Interviewer: The target is the DUF3284 domain-containing protein from Holdemania.

Target sequence: MKHTFHLRAAKEEVFDYFIDVLLQDVLAYTGQTLSRSQLKEGFTYRKNLSSNPKKPRIATVRLTEYHYPEHYAVIYTRDDFRKRAVYDLSDEPQGCRFVMTQQQEKKLRDESGALLWTVTESAEREGKPSLMTRLRMRTVVRQLRKRPKTAVVL

Starting minibinder: MKSIESLIKELKKAIEENEDDEDNFSLIFEAYEFLEFVEENDFSEEEEEEIAEILQKFIKKFESS

Predicted complex (target, then binder):
Amino acid sequence: MKHTFHLRAAKEEVFDYFIDVLLQDVLAYTGQTLSRSQLKEGFTYRKNLSSNPKKPRIATVRLTEYHYPEHYAVIYTRDDFRKRAVYDLSDEPQGCRFVMTQQQEKKLRDESGALLWTVTESAEREGKPSLMTRLRMRTVVRQLRKRPKTAVVL
Amino acid sequence: MKSIESLIKELKKAIEENEDDEDNFSLIFEAYEFLEFVEENDFSEEEEEEIAEILQKFIKKFESS
């Protein structure tokens, strides 16, 4: 699934926002306070998605690619399900172009009995952004406006 | 109509009731991601109506007829 957005913010501001969201997620689930400079490729943490203490639902989150301020990728893995999220940013005359790409995979047995990661939602699939996606992006824009600006031309 | 707090509680219950069904793993993951988003942010009254609509859609997807 692939979505493209045109944001009235610098790519650095957008990148910093999403990295801060990631850092807050790390703090919420592990108690660990990190700075942006401590994030690097291979960084991994675990999160329990369940509120039921008798049935934990542990997901592993791994930062697989990190190229400030243009690109990063995260893999979320739980059991035989994984989701790769990719964030790409590039300059435009009035802000930045933001491309959000998601791919979902499930580990399934083939005819020979081998377990293989099988694509269940392709990264190449395009469509209209859902209400949820649009709400998330409006929230991003609103949160960016609340942040102190460095000297930025827009 | 139901409050967002009531809908969140209802969705969490629906997830728990379906969490062992492997056909629902993708749906469950998306529902958890949305719940995190709702809990971590502040929203306008108009946005709360949109959130309620999305929560109801998730709940309906877990309800089989």

All structures and binding effects here are computed estimates, untested by experiment.

What happens with the binder edits Y32W/F37S?

Designer: Computed binding goes down sharply. Binder Y32 normally rests on target L49 and S50, and F37 on target L135, R136 and T139. The mutant has no reliable pose. Serine may leave that second patch uncovered, but either edit could be responsible.

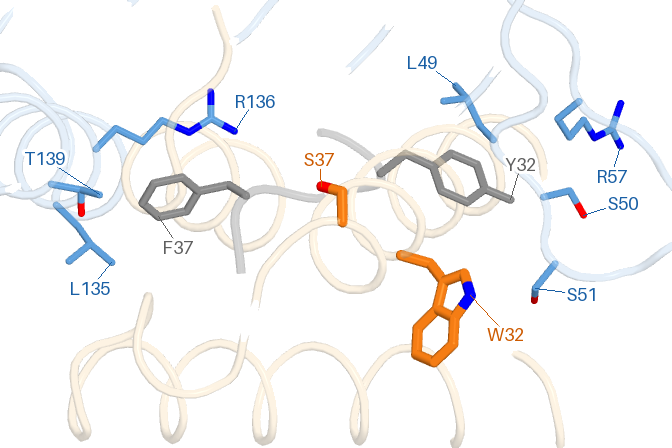
Y32W/F37S overlaid on the earlier pose near target L49, S50, L135 and T139, with old side chains gray, new ones orange and target residues blue. These views use one predicted model apiece and draw its polar contacts as dashes; the discussion ignores those that don't recur across predictions.

Interviewer: What about K12Q/F37Y?

Designer: It outperforms the start in silico and becomes the working design. Binder Y37 keeps the ring's packing and adds hydrogen bonds to target T139 and the L135 backbone. Position 12 goes from no steady contact to grazing target S51, so the hydroxyl seems the likelier contributor, though it isn't isolated.

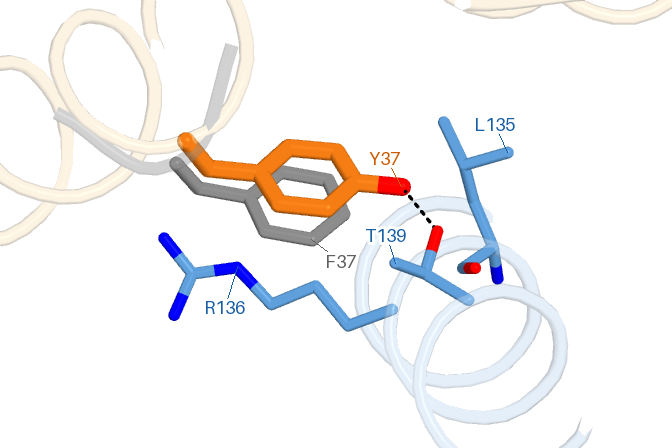
F37Y beside target L135, R136 and T139.

Interviewer: And E33Q/E50D on that background?

Designer: Computed binding is essentially unchanged, so neither edit is kept. Binder Q33 loses the salt bridge to target K83 but retains a backbone hydrogen bond with R136. Binder D50, like glutamate, reaches target L131 and R138. The K83 bridge looks dispensable.

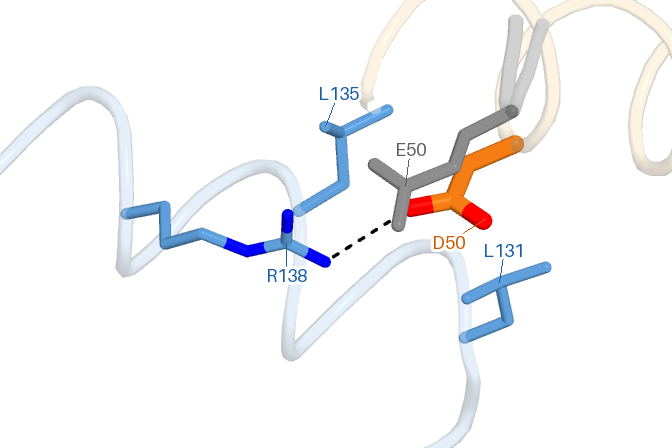
E50D beside target L131, L135 and R138.

Interviewer: How does E33M/E50D/I54F fare?

Designer: It underperforms badly in silico, with no dependable placement. Since E50D is tolerated in the previous mutant, suspicion falls on making position 33 nonpolar, or on crowding target L131 and M132, where binder I54 sits.

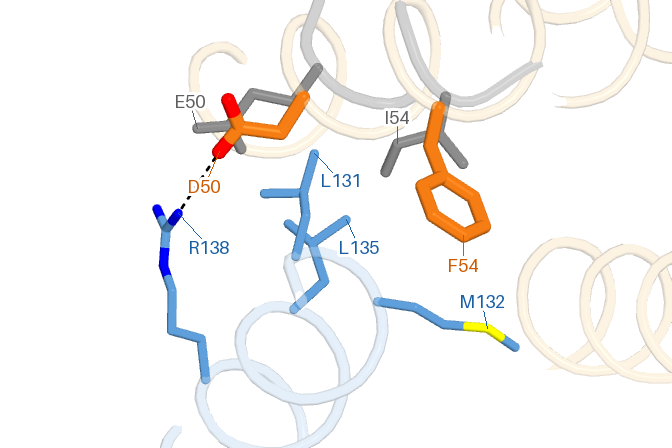
I54F and E50D near target L131, M132, L135 and R138.

Interviewer: What comes of E16I/F43L/F58D?

Designer: Computed binding goes far down, and the pose is uncertain. Binder E16 and F43 only skim the target, whereas F58 lies against target M132. Putting a charge at that hydrophobic contact is a plausible cause.

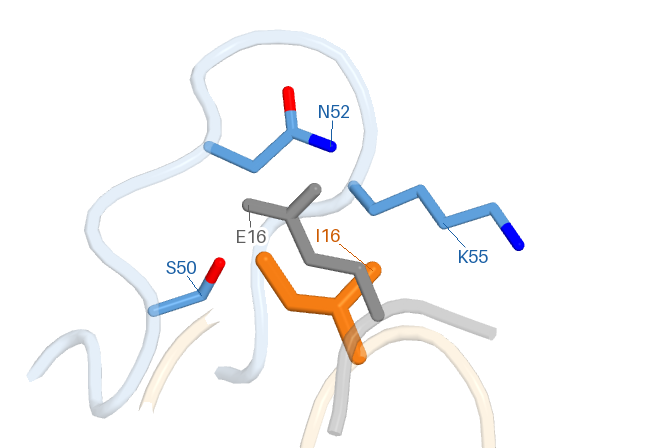
E16I near target S50, N52 and K55.

Interviewer: And E22Q/E47W/E53I?

Designer: This mutant underperforms heavily in silico and cannot be placed reliably. In the working design, E22 pairs with target K106, E47 with target R138 and R142, and E53 leans on target L131. Removing these acids probably weakens the match to a positively charged surface.

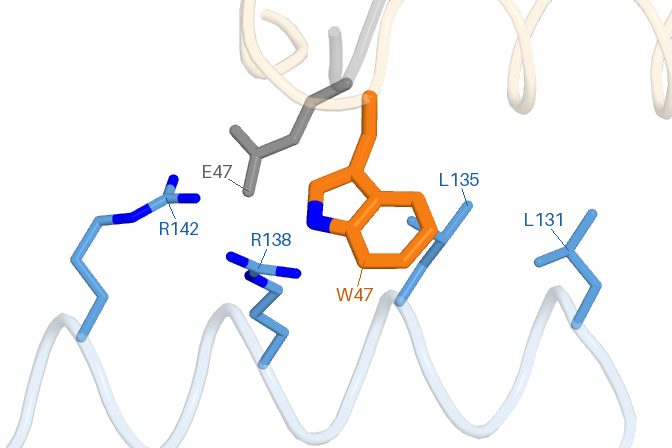
E47W near target L131, L135, R138 and R142.

Interviewer: What does F29Y/E47Q do?

Designer: Computed binding goes down steeply, leaving no trustworthy pose. Binder F29 nestles among target L49, Y76, F81 and K83, where a hydroxyl might not fit. Glutamine at 47 also lacks the charge that pairs with the target's arginines.

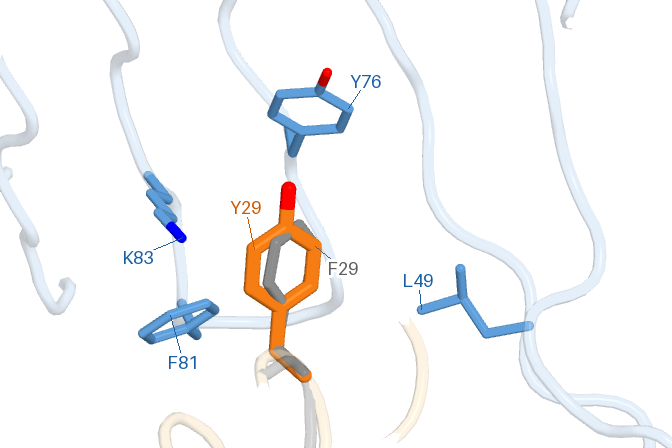
F29Y overlaid on the earlier pose, among target L49, Y76, F81 and K83.

Interviewer: How about Y37V/E47Y?

Designer: It underperforms by a wide margin in silico. The new contacts are uncertain, but valine cannot supply binder Y37's ring or hydroxyl, and tyrosine cannot reproduce E47's salt bridges. Both edits face the target helix carrying L135.

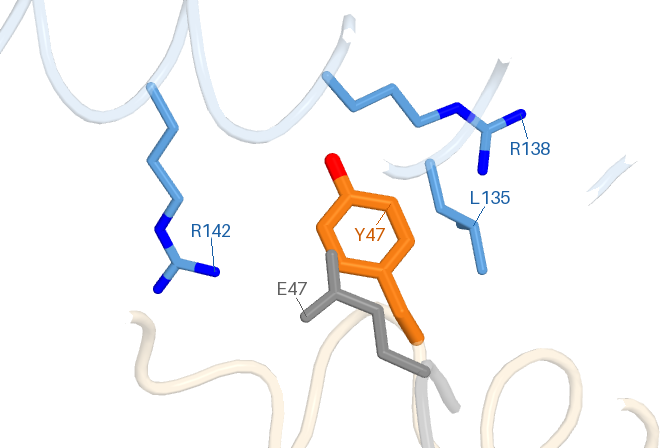
E47Y near target L135, R138 and R142.

Interviewer: And S26H/E50T?

Designer: Computed binding goes down. Binder H26 still touches target F81 but loses serine's hydrogen bond to Q104. Binder T50 stays against target L131 without the salt bridge to R138, and binder E19 loses its bridge to target R57. The missing charge pairs may matter.

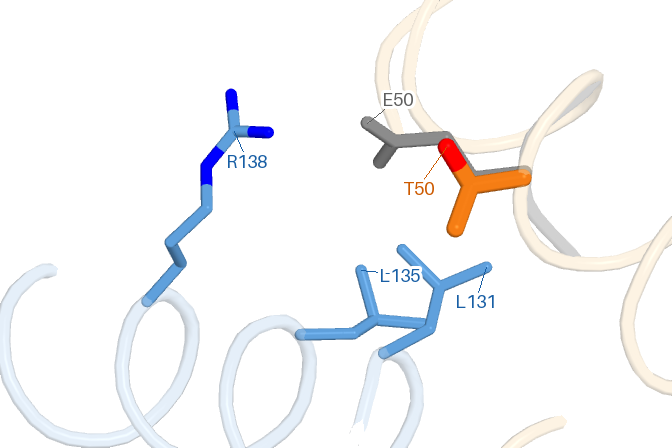
E50T beside target L131, L135 and R138.

Interviewer: What is the result for S26I/E33K?

Designer: The mutant underperforms in silico. Binder I26 keeps contact with target F81 but cannot hydrogen-bond to Q104. Binder K33 replaces favorable polar contacts with a positive charge beside target K83 and R136. Since neutral glutamine is tolerated there, repulsion is a reasonable suspect.

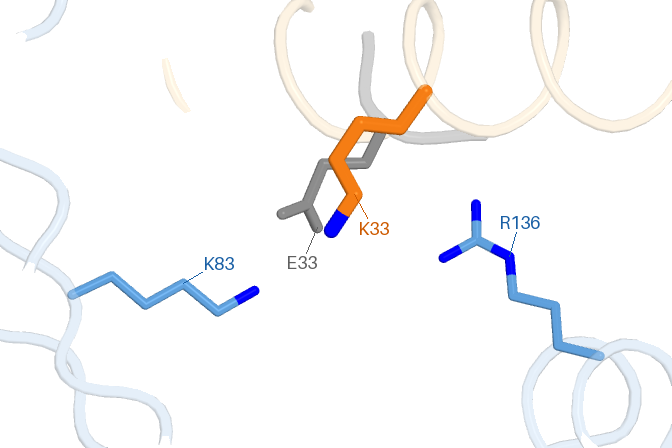
E33K beside target K83 and R136.

Interviewer: And for S26V/F58I?

Designer: Computed binding goes down here too. Binder V26 touches target F81 without the Q104 hydrogen bond, while binder I58 hardly reaches target M132, which phenylalanine covers. Poorer packing at 58 or added bulk at 26 could contribute.

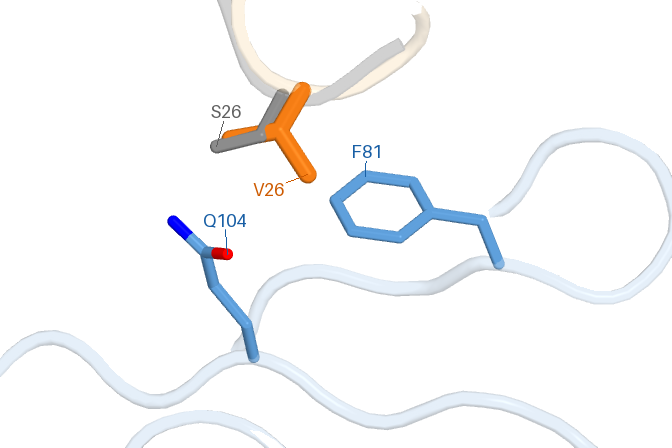
S26V beside target F81 and Q104.

Interviewer: What happens with Y37F/I54L?

Designer: It underperforms severely in silico. Both residues keep their packing partners, but the hydroxyl's bonds to target L135 and T139 vanish, and binder E53 leaves target L131. The drop exceeds the earlier gain with tyrosine, so leucine's shape may also cost something.

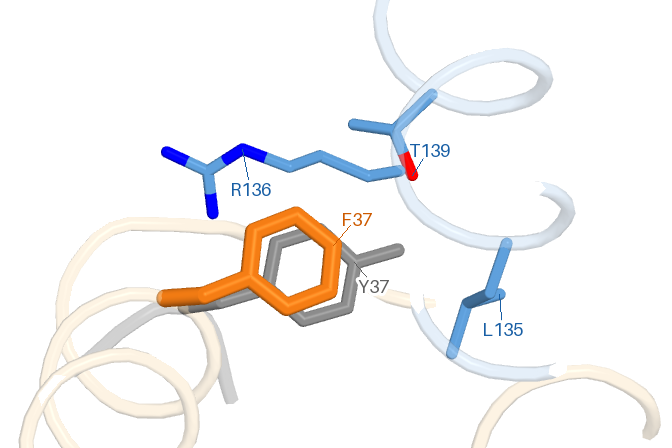
Y37F beside target L135, R136 and T139.

Interviewer: How does E33Q/Y37D do?

Designer: Computed binding goes down drastically, with no settled pose. E33Q is tolerated alongside E50D, which points toward Y37D. A short, charged side chain is probably a poor substitute for a ring lying across target L135, R136 and T139.

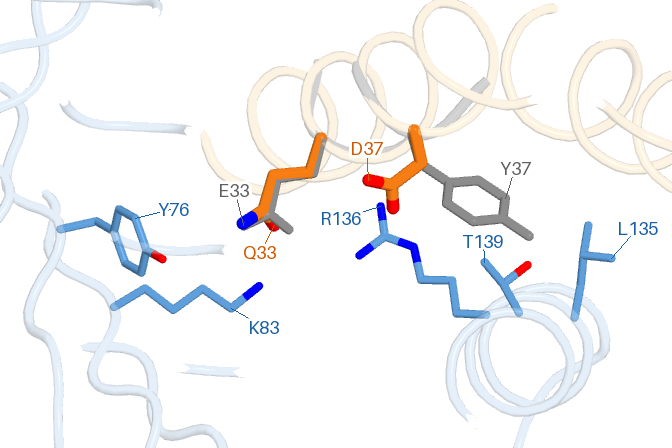
Y37D and E33Q overlaid on the earlier pose, near target K83, L135, R136 and T139.

Interviewer: What about N41Q/E50R?

Designer: In silico it underperforms greatly, and its placement is unclear. Binder N41 only brushes target T139 and Q143, but binder E50 pairs with target R138. Arginine there would be expected to turn attraction into repulsion.

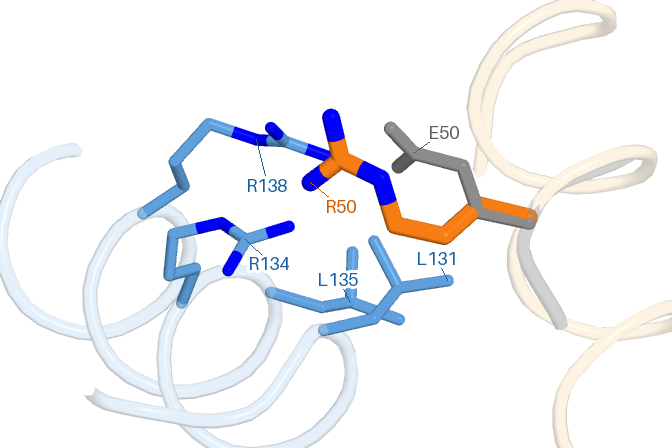
E50R overlaid on the earlier pose, near target L131, R134, L135 and R138.

Interviewer: And F25R/F29L/E47D?

Designer: Computed binding goes a long way down, without a reliable pose. The binder loses both of these rings against target F81, and its shorter acid at 47 may struggle to reach target R138 and R142. The effects cannot be separated.

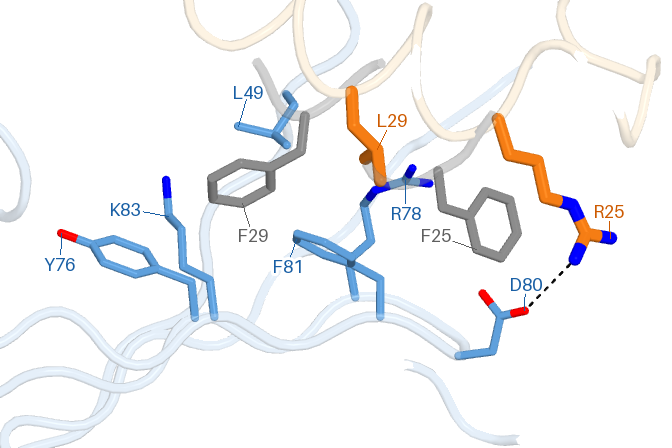
F29L and F25R near target L49, Y76, R78, F81 and K83.

Interviewer: What does E16S/E36M give?

Designer: A mutant that strongly underperforms in silico and has no convincing pose. Binder E16 is peripheral, but E36 packs and hydrogen-bonds with target Y29 and pairs with target K47. Methionine removes a like charge near target D25, yet probably sacrifices useful polar contacts.

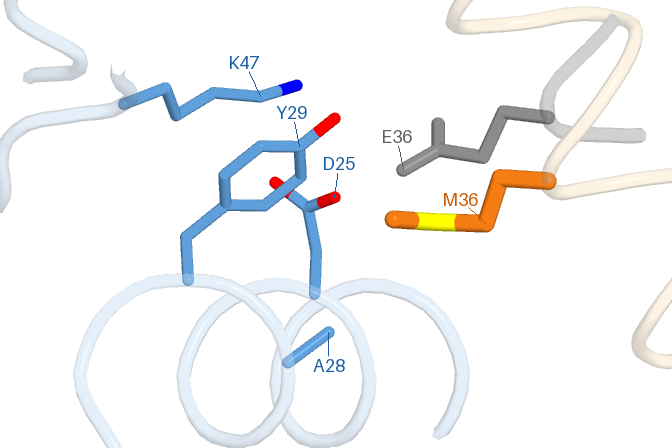
E36M near target D25, A28, Y29 and K47.

Interviewer: How about F25D/E40R?

Designer: Computed binding goes up, making this the working design. The binder's new D25 still touches target F81 and adds a salt bridge to target R78. At binder position 40, an acid near the target's own D25 becomes an arginine that pairs with it and rests against target Q24. Both edits improve the charge match, which likely outweighs lost contacts such as binder E33's bridge to target K83.

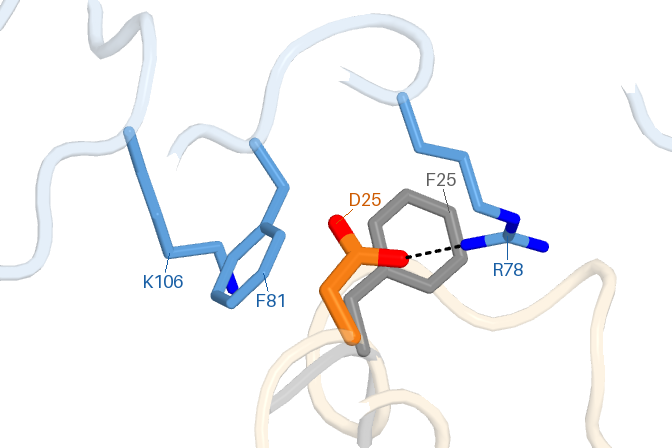
F25D beside target R78, F81 and K106.

Interviewer: And E30R/F34V/E47W from there?

Designer: It underperforms dramatically in silico, with the pose unresolved. Binder E30 only grazes target K83, but arginine would put like charges together. Valine shrinks binder F34's cover of target M132 and L135, and tryptophan removes the acid facing target R138 and R142. Any of these could hurt.

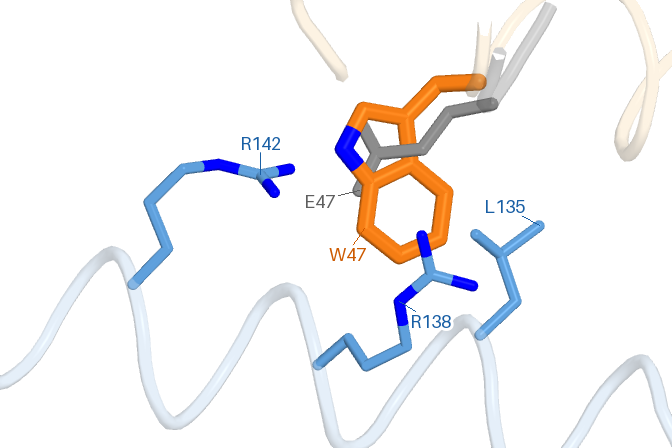
E47W overlaid on the earlier pose, near target L135, R138 and R142.

Interviewer: What comes of N18A/S26G/E36D?

Designer: It outperforms the working design in silico, and all three edits are kept. Binder position 18 has no steady contact before or after. Binder G26 gives up the hydrogen bond to target Q104, and binder D36 keeps its contacts with target Y29 but loses K47. Elsewhere, binder D23 gains target K106 and binder I28 meets target R57, while binder E19 and D20 lose salt bridges. These contacts don't clearly explain the gain.

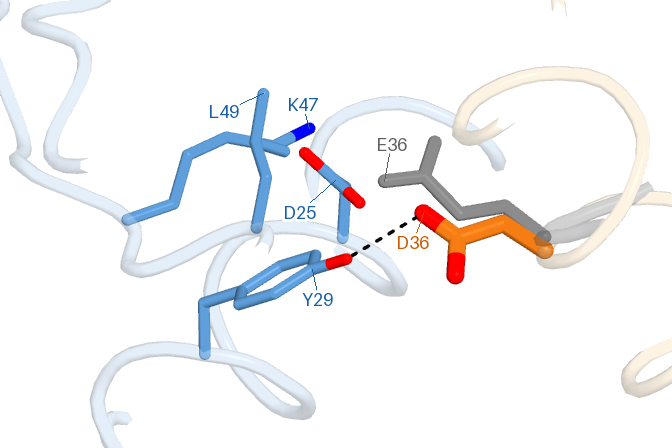
E36D beside target D25, Y29, K47 and L49.

Interviewer: Which design is best overall?

Designer: That one, carrying K12Q/N18A/F25D/S26G/E36D/F37Y/E40R. It far outperforms the start in silico, with a confidently predicted interface.

Final sequence: MKSIESLIKELQKAIEEAEDDEDNDGLIFEAYEFLDYVERNDFSEEEEEEIAEILQKFIKKFESS

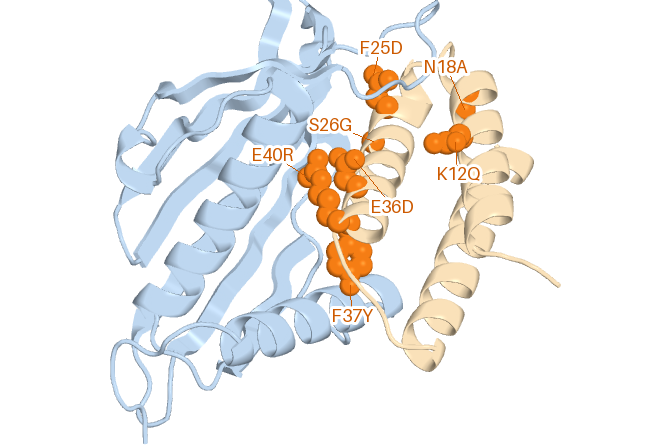
The final complex, with the target pale blue, the binder pale orange and side chains that differ from the start as orange spheres.

Interviewer: What does this target want from a binder?

Designer: The predictions favor hydrophobic packing bordered by matched charges, although the edits come in groups, so individual roles are inferred. Along the target helix bearing L131, M132, L135 and T139, they favor binder Y37, with both ring and hydroxyl, supported by F34, I54 and F58. Binder F29 supplies another ring against target Y76 and K83.

Around that core, they favor binder acids at 47 and 50 facing target R138 and R142, at 22 and 23 facing target K106, and at 25 facing target R57 and R78. Binder position 40 suits an arginine opposite target D25, and 36 a hydrogen-bonding acid beside target Y29. Binder position 26 appears to suit a small residue, and 33 accepts glutamate or glutamine.

The predictions argue against small side chains at binder position 37, removing the rings at 29, 34 or 58, replacing glutamate at 47, and positive charge at 33 or 50.